# Nanobody variants against an L7Ae-family protein

The target is a ribosomal protein L7Ae/L30e/S12e/Gadd45 domain-containing protein from the Terrabacteria group.

Target sequence: MTNELNNFLHLLKRSGHYRFGADYLRESNARKIALVLTSDDLSEYTKTKVNNFTLAHNIAQFDVPANIMSMLYPGKTIKVLVVTNHQSAQKIANLMKEGN

Starting nanobody, numbered sequentially along the chain: DVQLVESGGGLVQPGGSLRLSCAASGFTVIDNRMGWFRQAPGKEREFIGGILPNSDKAYYAVSVKGRFTISRDNSKNTLYLQMNSLRPEDTAVYYCAALIYDPTRGYRYEPYWGQGTLVTVSS

Computed backbone of the complex, before any changes:
Amino acid sequence: MTNELNNFLHLLKRSGHYRFGADYLRESNARKIALVLTSDDLSEYTKTKVNNFTLAHNIAQFDVPANIMSMLYPGKTIKVLVVTNHQSAQKIANLMKEGN
Amino acid sequence: DVQLVESGGGLVQPGGSLRLSCAASGFTVIDNRMGWFRQAPGKEREFIGGILPNSDKAYYAVSVKGRFTISRDNSKNTLYLQMNSLRPEDTAVYYCAALIYDPTRGYRYEPYWGQGTLVTVSS
């Protein structure tokens, strides 16, 4: 986990270029979705539904540690983060590769 | 060039085991989303399971959970499917797939498929 990824996700939160929750993953929204982040503690049932949707639409998807997701919205349990800005999605994908 | 080559298919008795391999070239398995699919005669291609980039956790379709295991060997750039407790309904051509991010084509994954390897489960 890198501090740079965590910092960028907090900036993304302020930008409004995101949605959260697996319910946003519908055919009518598919073109708006640039990338999906899933908490590594996401239930298998929900993970399978998310994975099937992103596979069907060739949408980039990464797992992130549950603590990163929970720190973005104190008092809420966020397991799925949907990024709707393509430049933000590219930055996240690059940070995920560097964080290895 | 991106290439995926499956191997390890064959004839096996019910209850038996097989291990399929998917040797990849032109990209790195750990950096990309990988998956296994199968297609039985007369049926649509079925998702079996996959592994996300830079993750050690695989995920599986209900039909194979607990019997099949996906892993990778980064030093050999190879994805594996370990199939245990095989049943006649597991008979299919098994495909390895890679979903590769290509920034020259935007931000979507580009799907690549191997040619498949046949698994037959019969007494």

All structures and binding outcomes here are computed predictions, not laboratory measurements.

## Y107F

Problem: Does Y107F, in CDR3, affect how the binder binds the target?

Solution: It doesn't appear to; predicted binding is about the same. Y107 rests against target H86, and phenylalanine keeps that contact while also reaching target A34. The hydroxyl seems dispensable here. The starting design remains the running best.

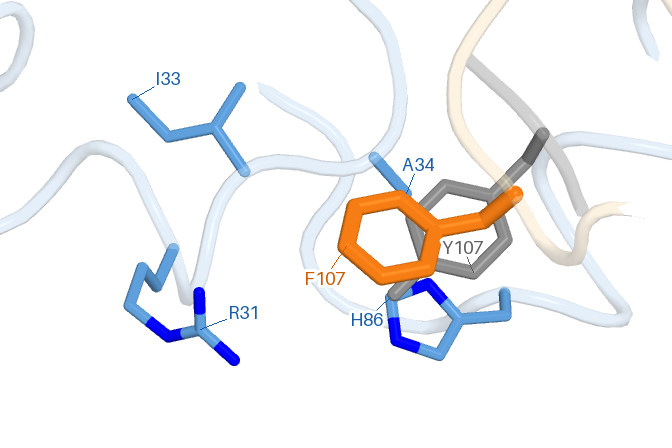
Y107F beside target A34 and H86, with the old side chain gray, the new one orange and target residues blue. Each close-up shows one of several predicted models, with close polar atoms joined by dashes; the text counts only contacts that most of the models share.

## Y59S

Problem: Is Y59S, in CDR2, beneficial, detrimental or neutral?

Solution: Detrimental, by prediction. Y59 lies against N51 on a target helix. The variant cannot be placed reliably, but serine is probably too short to cover the same surface.

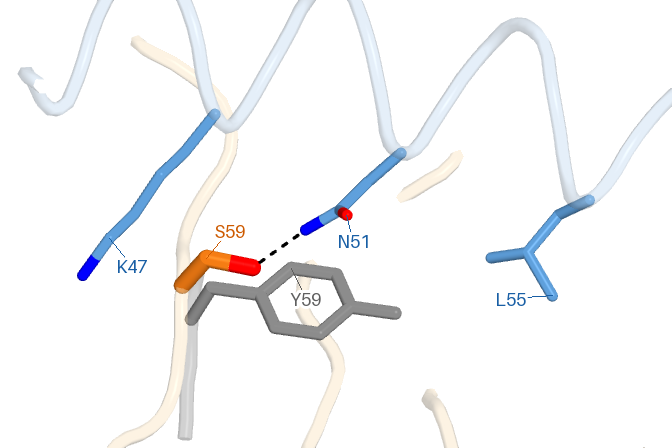
Y59S near target K47, N51 and L55.

## Y109H

Problem: Does Y109H, in CDR3, raise binding?

Solution: It doesn't; it lowers predicted binding. Y109 packs against target N58 and A60, and its backbone hydrogen-bonds to that of N58. Histidine's smaller, more polar ring may pack less well, though the variant's placement is uncertain.

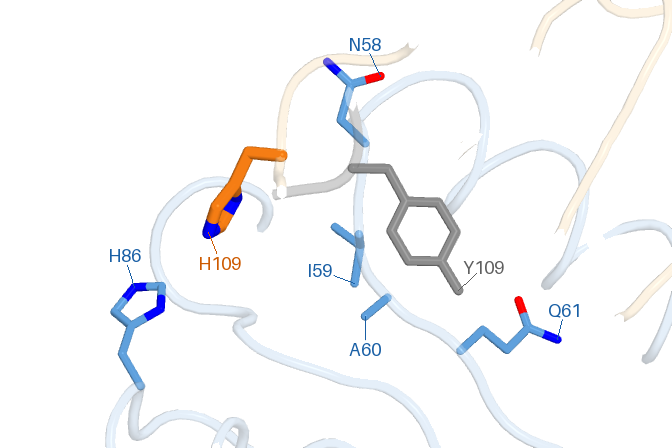
Y109H near target N58, I59 and A60.

## Y107S

Problem: Is the CDR3 variant Y107S predicted to strengthen or weaken binding?

Solution: To weaken it. Serine removes the ring that meets target H86, and no dependable complex emerges. Since phenylalanine is tolerated, the ring is probably what matters.

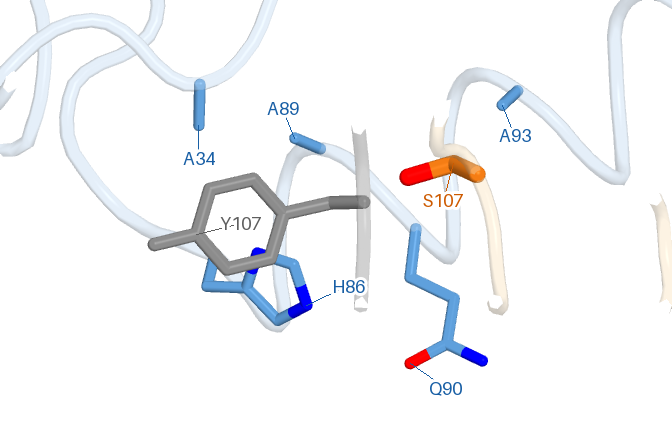
Y107S with target A34, H86, A89 and Q90.

## Y109T

Problem: Does Y109T, in CDR3, push affinity up or down?

Solution: Down, as modelled. The new contacts are uncertain, but short, branched threonine is unlikely to replace a broad ring against target N58 and A60.

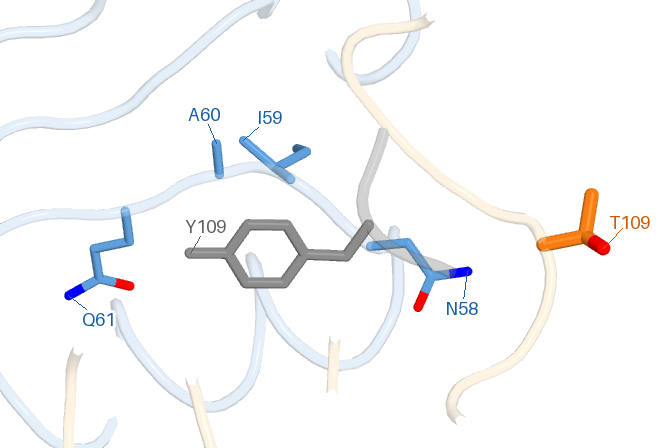
Y109T laid onto the earlier design's pose, near target N58 and A60.

## R33I

Problem: Does R33I, in CDR1, affect binding?

Solution: It seems to: predicted binding weakens greatly. R33 hydrogen-bonds to target T54 and the backbone of target N51, and leans on target L55. Isoleucine could suit a neighbouring leucine, but its side chain cannot hydrogen-bond. That may explain the loss, although there is no trustworthy structure to confirm it.

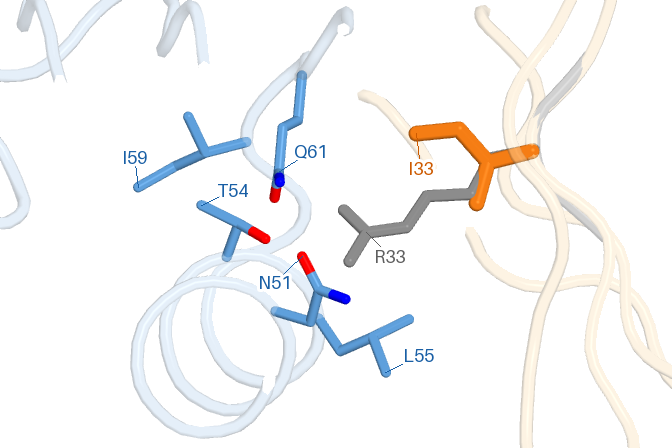
R33I overlaid on the earlier design's pose, with target N51, T54 and L55.

## Y109S

Problem: Which label fits Y109S in CDR3: beneficial, detrimental or neutral?

Solution: Detrimental to predicted binding. The variant's position on the target is unresolved. Like histidine and threonine, serine can still form a backbone bond with target N58 in principle, so the shared loss points toward tyrosine's side chain.

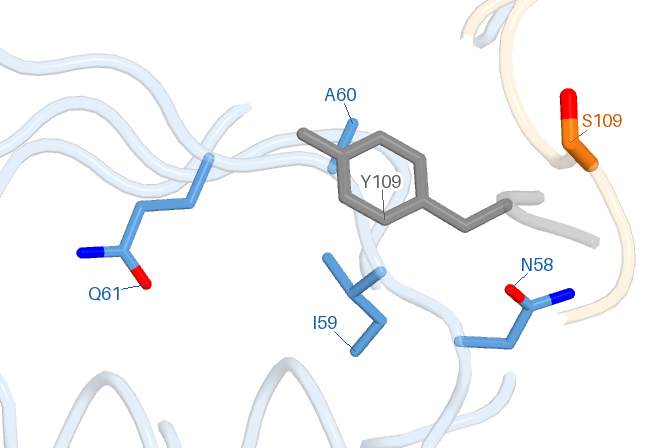
Y109S beside target N58, I59, A60 and Q61.

## R108E

Problem: Does R108E, in CDR3, raise binding?

Solution: No, computed binding falls. R108 hydrogen-bonds to the backbone of target A30, I33 and H57, and lies along target N58 and I59. Arginine can donate hydrogen bonds to backbone carbonyls, whereas negatively charged glutamate cannot. This is a likely cause, though the variant's geometry is uncertain.

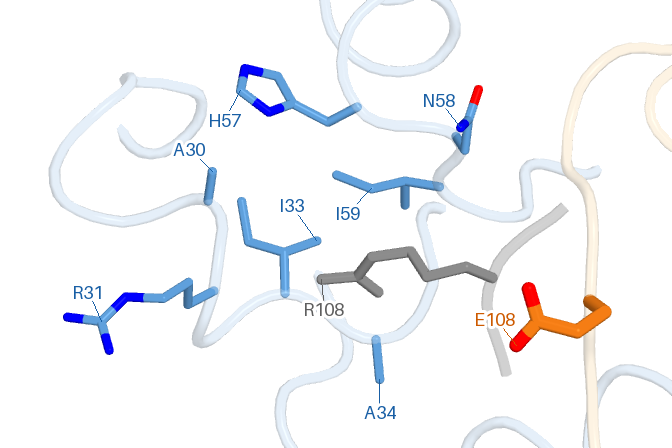
R108E laid onto the earlier design's pose, among target A30, I33, H57 and N58.

## P111T

Problem: Is the CDR3 variant P111T expected to strengthen or weaken binding?

Solution: Neither; predicted binding stays about the same. P111 only grazes target N58, while threonine hydrogen-bonds to it and to the backbone of target L55. However, the binder shifts: its R33 and F47 gain packing, but its L52 and Y109 lose packing against target Q61 and N58, respectively. Gains and losses may cancel, and the mutation is not kept.

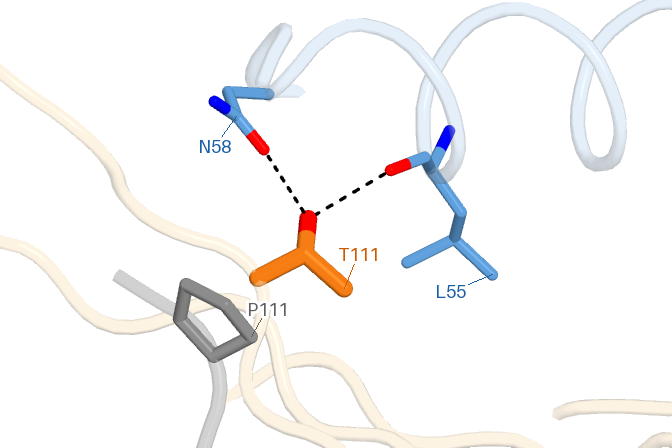
P111T beside target L55 and N58.

## Y59F

Problem: Which way does Y59F, in CDR2, move affinity?

Solution: Down, by prediction. Phenylalanine retains the ring that meets target N51, yet the variant has no reliable placement. The hydroxyl apparently matters, though the starting contacts don't show why.

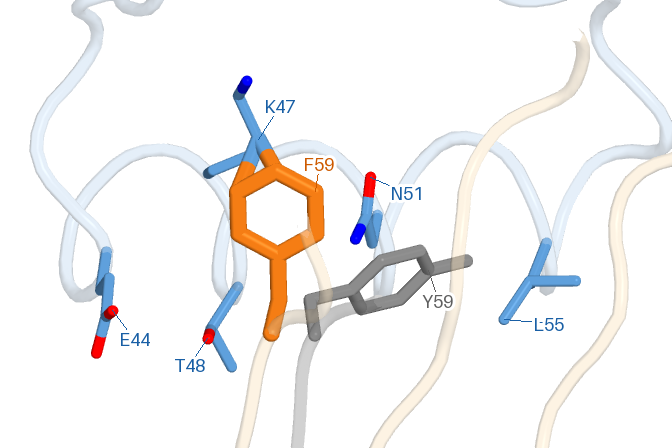
Y59F near target E44, K47, T48 and N51.

## L99I

Problem: Does L99I, in CDR3, make a difference to binding?

Solution: It seems to: modelled binding weakens. L99 makes a hydrophobic contact with target L55. Isoleucine is the same size but branches nearer the backbone, so its shape may fit less well. The variant's own contacts are unresolved.

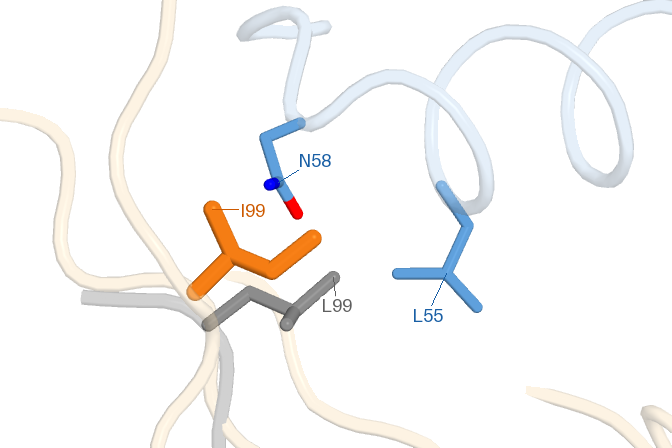
L99I beside target L55 and N58.

## R33Q

Problem: Is R33Q, in CDR1, beneficial, detrimental or neutral?

Solution: Beneficial, with a large predicted gain. Glutamine keeps the hydrogen bond to target T54 and the packing against target L55, while trading a bond to the target backbone at N51 for one at Q61. Elsewhere, binder Y59 leaves target N51 to meet target E44 and hydrogen-bond to target K47.

A shorter, neutral side chain that both donates and accepts hydrogen bonds may let the surfaces settle together better. This variant becomes the running best.

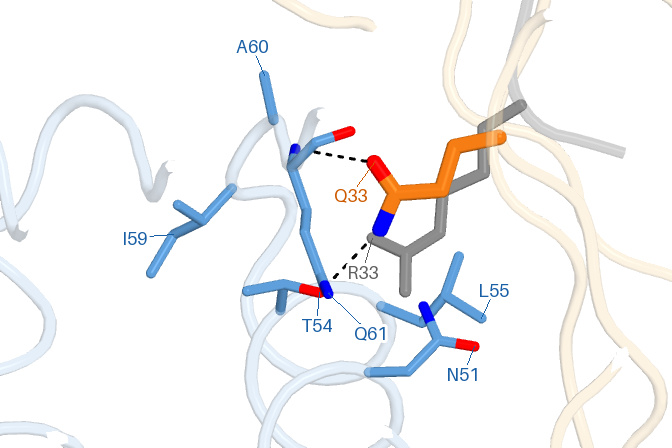
R33Q among target N51, T54, L55 and Q61.

## P111I

Problem: Does adding P111I, in CDR3, raise binding?

Solution: It does, by prediction. In the running best, proline contacts only target N58; isoleucine also covers target L55. Binder L99 moves from target L55 to I59, and binder Y101 gains a hydrogen bond to target Q90. Threonine's neutral result, albeit before R33Q, suggests that nonpolar packing is more useful here than added hydrogen bonds. P111I joins R33Q in the running best.

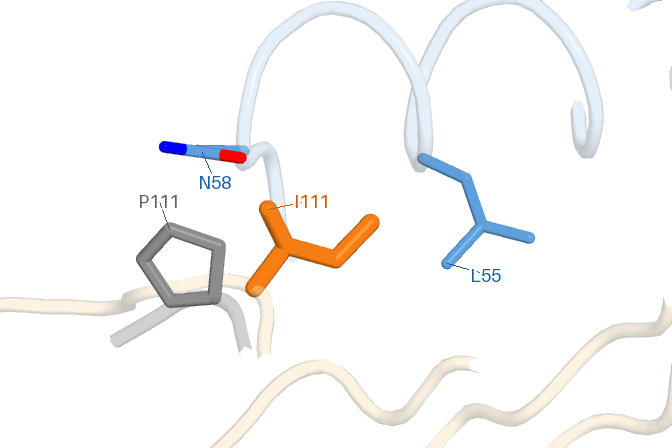
P111I beside target L55 and N58.

## Q33Y

Problem: Is the CDR1 variant Q33Y predicted to strengthen or weaken binding?

Solution: To weaken it sharply. Q33 fits against target L55 and Q61, hydrogen-bonding to target T54 and the Q61 backbone. The variant yields no credible arrangement, and a rigid, bulky ring may be hard to accommodate in this space.

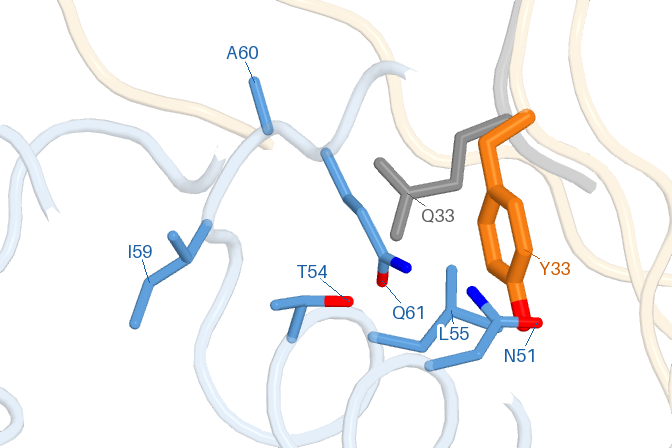
Q33Y overlaid on the earlier design's pose, with target T54, L55 and Q61.

## N54Y

Problem: Does N54Y, in CDR2, push affinity up or down?

Solution: Up, as computed. Binder N54 reaches only N100, the target's last residue. Tyrosine gives up a hydrogen bond there but keeps the packing and extends across target F62, M96 and K97. Its ring plausibly suits the nonpolar surface offered by phenylalanine, methionine and the lysine stem. The running best now carries R33Q, P111I and N54Y.

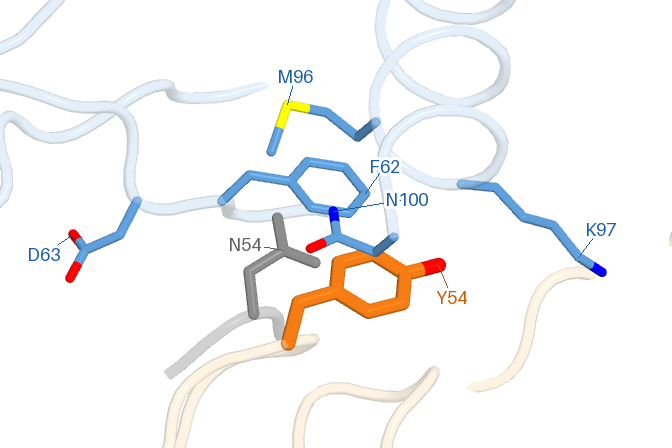
N54Y with target F62, M96, K97 and N100.

## Q33Y

Problem: With Y54 now in the binder, does Q33Y affect binding?

Solution: It seems to: predicted binding weakens. This time tyrosine can be placed, hydrogen-bonding to target N51, T54 and Q61 and packing against target N51, L55 and Q61. It lacks glutamine's bond to the Q61 backbone, however. That bond, or the easier fit of a smaller residue, may outweigh the added contacts. Q33 stays.

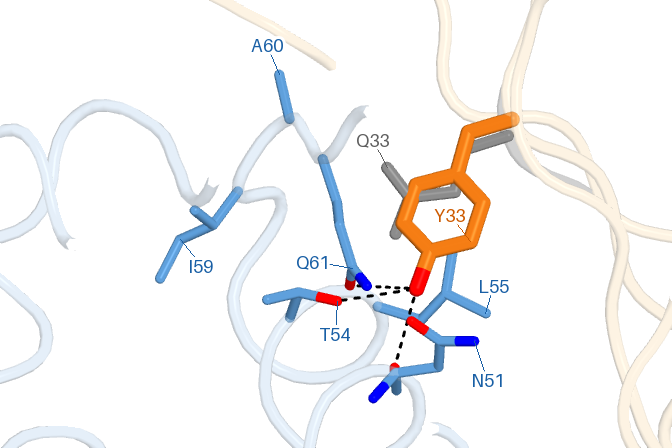
Q33Y among target N51, T54, L55 and Q61.

## Y109S

Problem: In the current running best, is Y109S beneficial, detrimental or neutral?

Solution: Detrimental, as modelled. Y109 sits against target A60, whereas serine only brushes target N58 and A60. This supports the inference that the position needs a side chain large enough to cover the target loop.

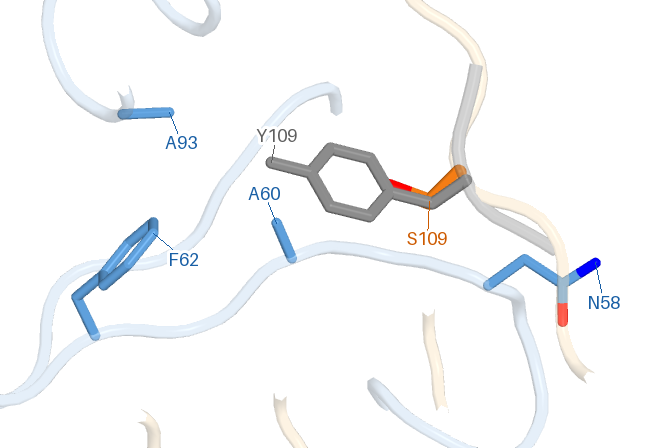
Y109S near target N58, A60, F62 and A93.

## Y109A

Problem: Does Y109A, in CDR3, raise binding?

Solution: It doesn't; predicted binding drops. Alanine loses the packing against target A60 and scarcely reaches target N58. Binder Y107 also loses its contacts with target A34, and binder Y101 trades its hydrogen bond to target Q90 for packing against target A93. Y109 may therefore help position the rest of CDR3, and it is retained.

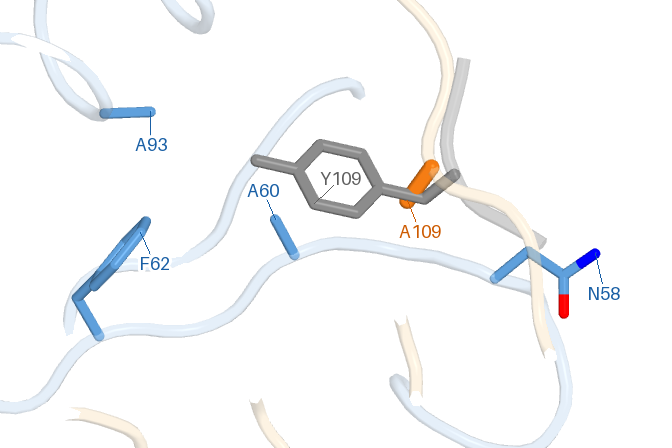
Y109A near target N58, A60, F62 and A93.

## The overall best design

The best design carries R33Q, N54Y and P111I, and is predicted to bind far better than the start.

Final sequence: DVQLVESGGGLVQPGGSLRLSCAASGFTVIDNQMGWFRQAPGKEREFIGGILPYSDKAYYAVSVKGRFTISRDNSKNTLYLQMNSLRPEDTAVYYCAALIYDPTRGYRYEIYWGQGTLVTVSS

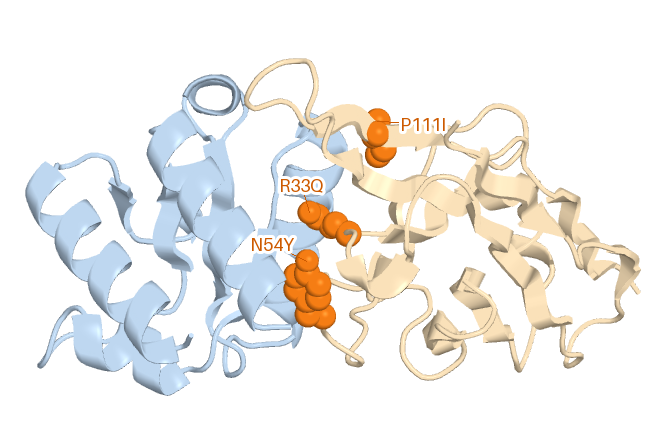
The final complex, with the target pale blue, the binder pale orange and the side chains changed by R33Q, N54Y and P111I as orange spheres.

## What this target wants from a binder

The predictions favor a binder that covers the target helix around T54 and L55 and the following stretch from N58 to F62. Binder position 33 shows the largest effects. Glutamine is preferred there, probably because it is compact and bonds to both target T54 and the Q61 backbone. Nonpolar side chains surround it: binder F37, F47 and I111 meet target L55, while binder L99 lies against target N58 and I59.

Aromatic residues carry much of the remaining interface. The predictions favor tyrosine at binder position 54 against target F62, M96 and K97, and at 109 against target A60. They also favor it at 59, which in the final design hydrogen-bonds to target K47 and D63. At binder position 107, beside target H86, either tyrosine or phenylalanine serves in the starting design.

The changes to avoid, on these predictions, are replacing binder Q33 with arginine, isoleucine or tyrosine, shrinking Y109, removing the ring of Y107 or the hydroxyl of Y59, reversing the charge of R108, and swapping L99 for isoleucine.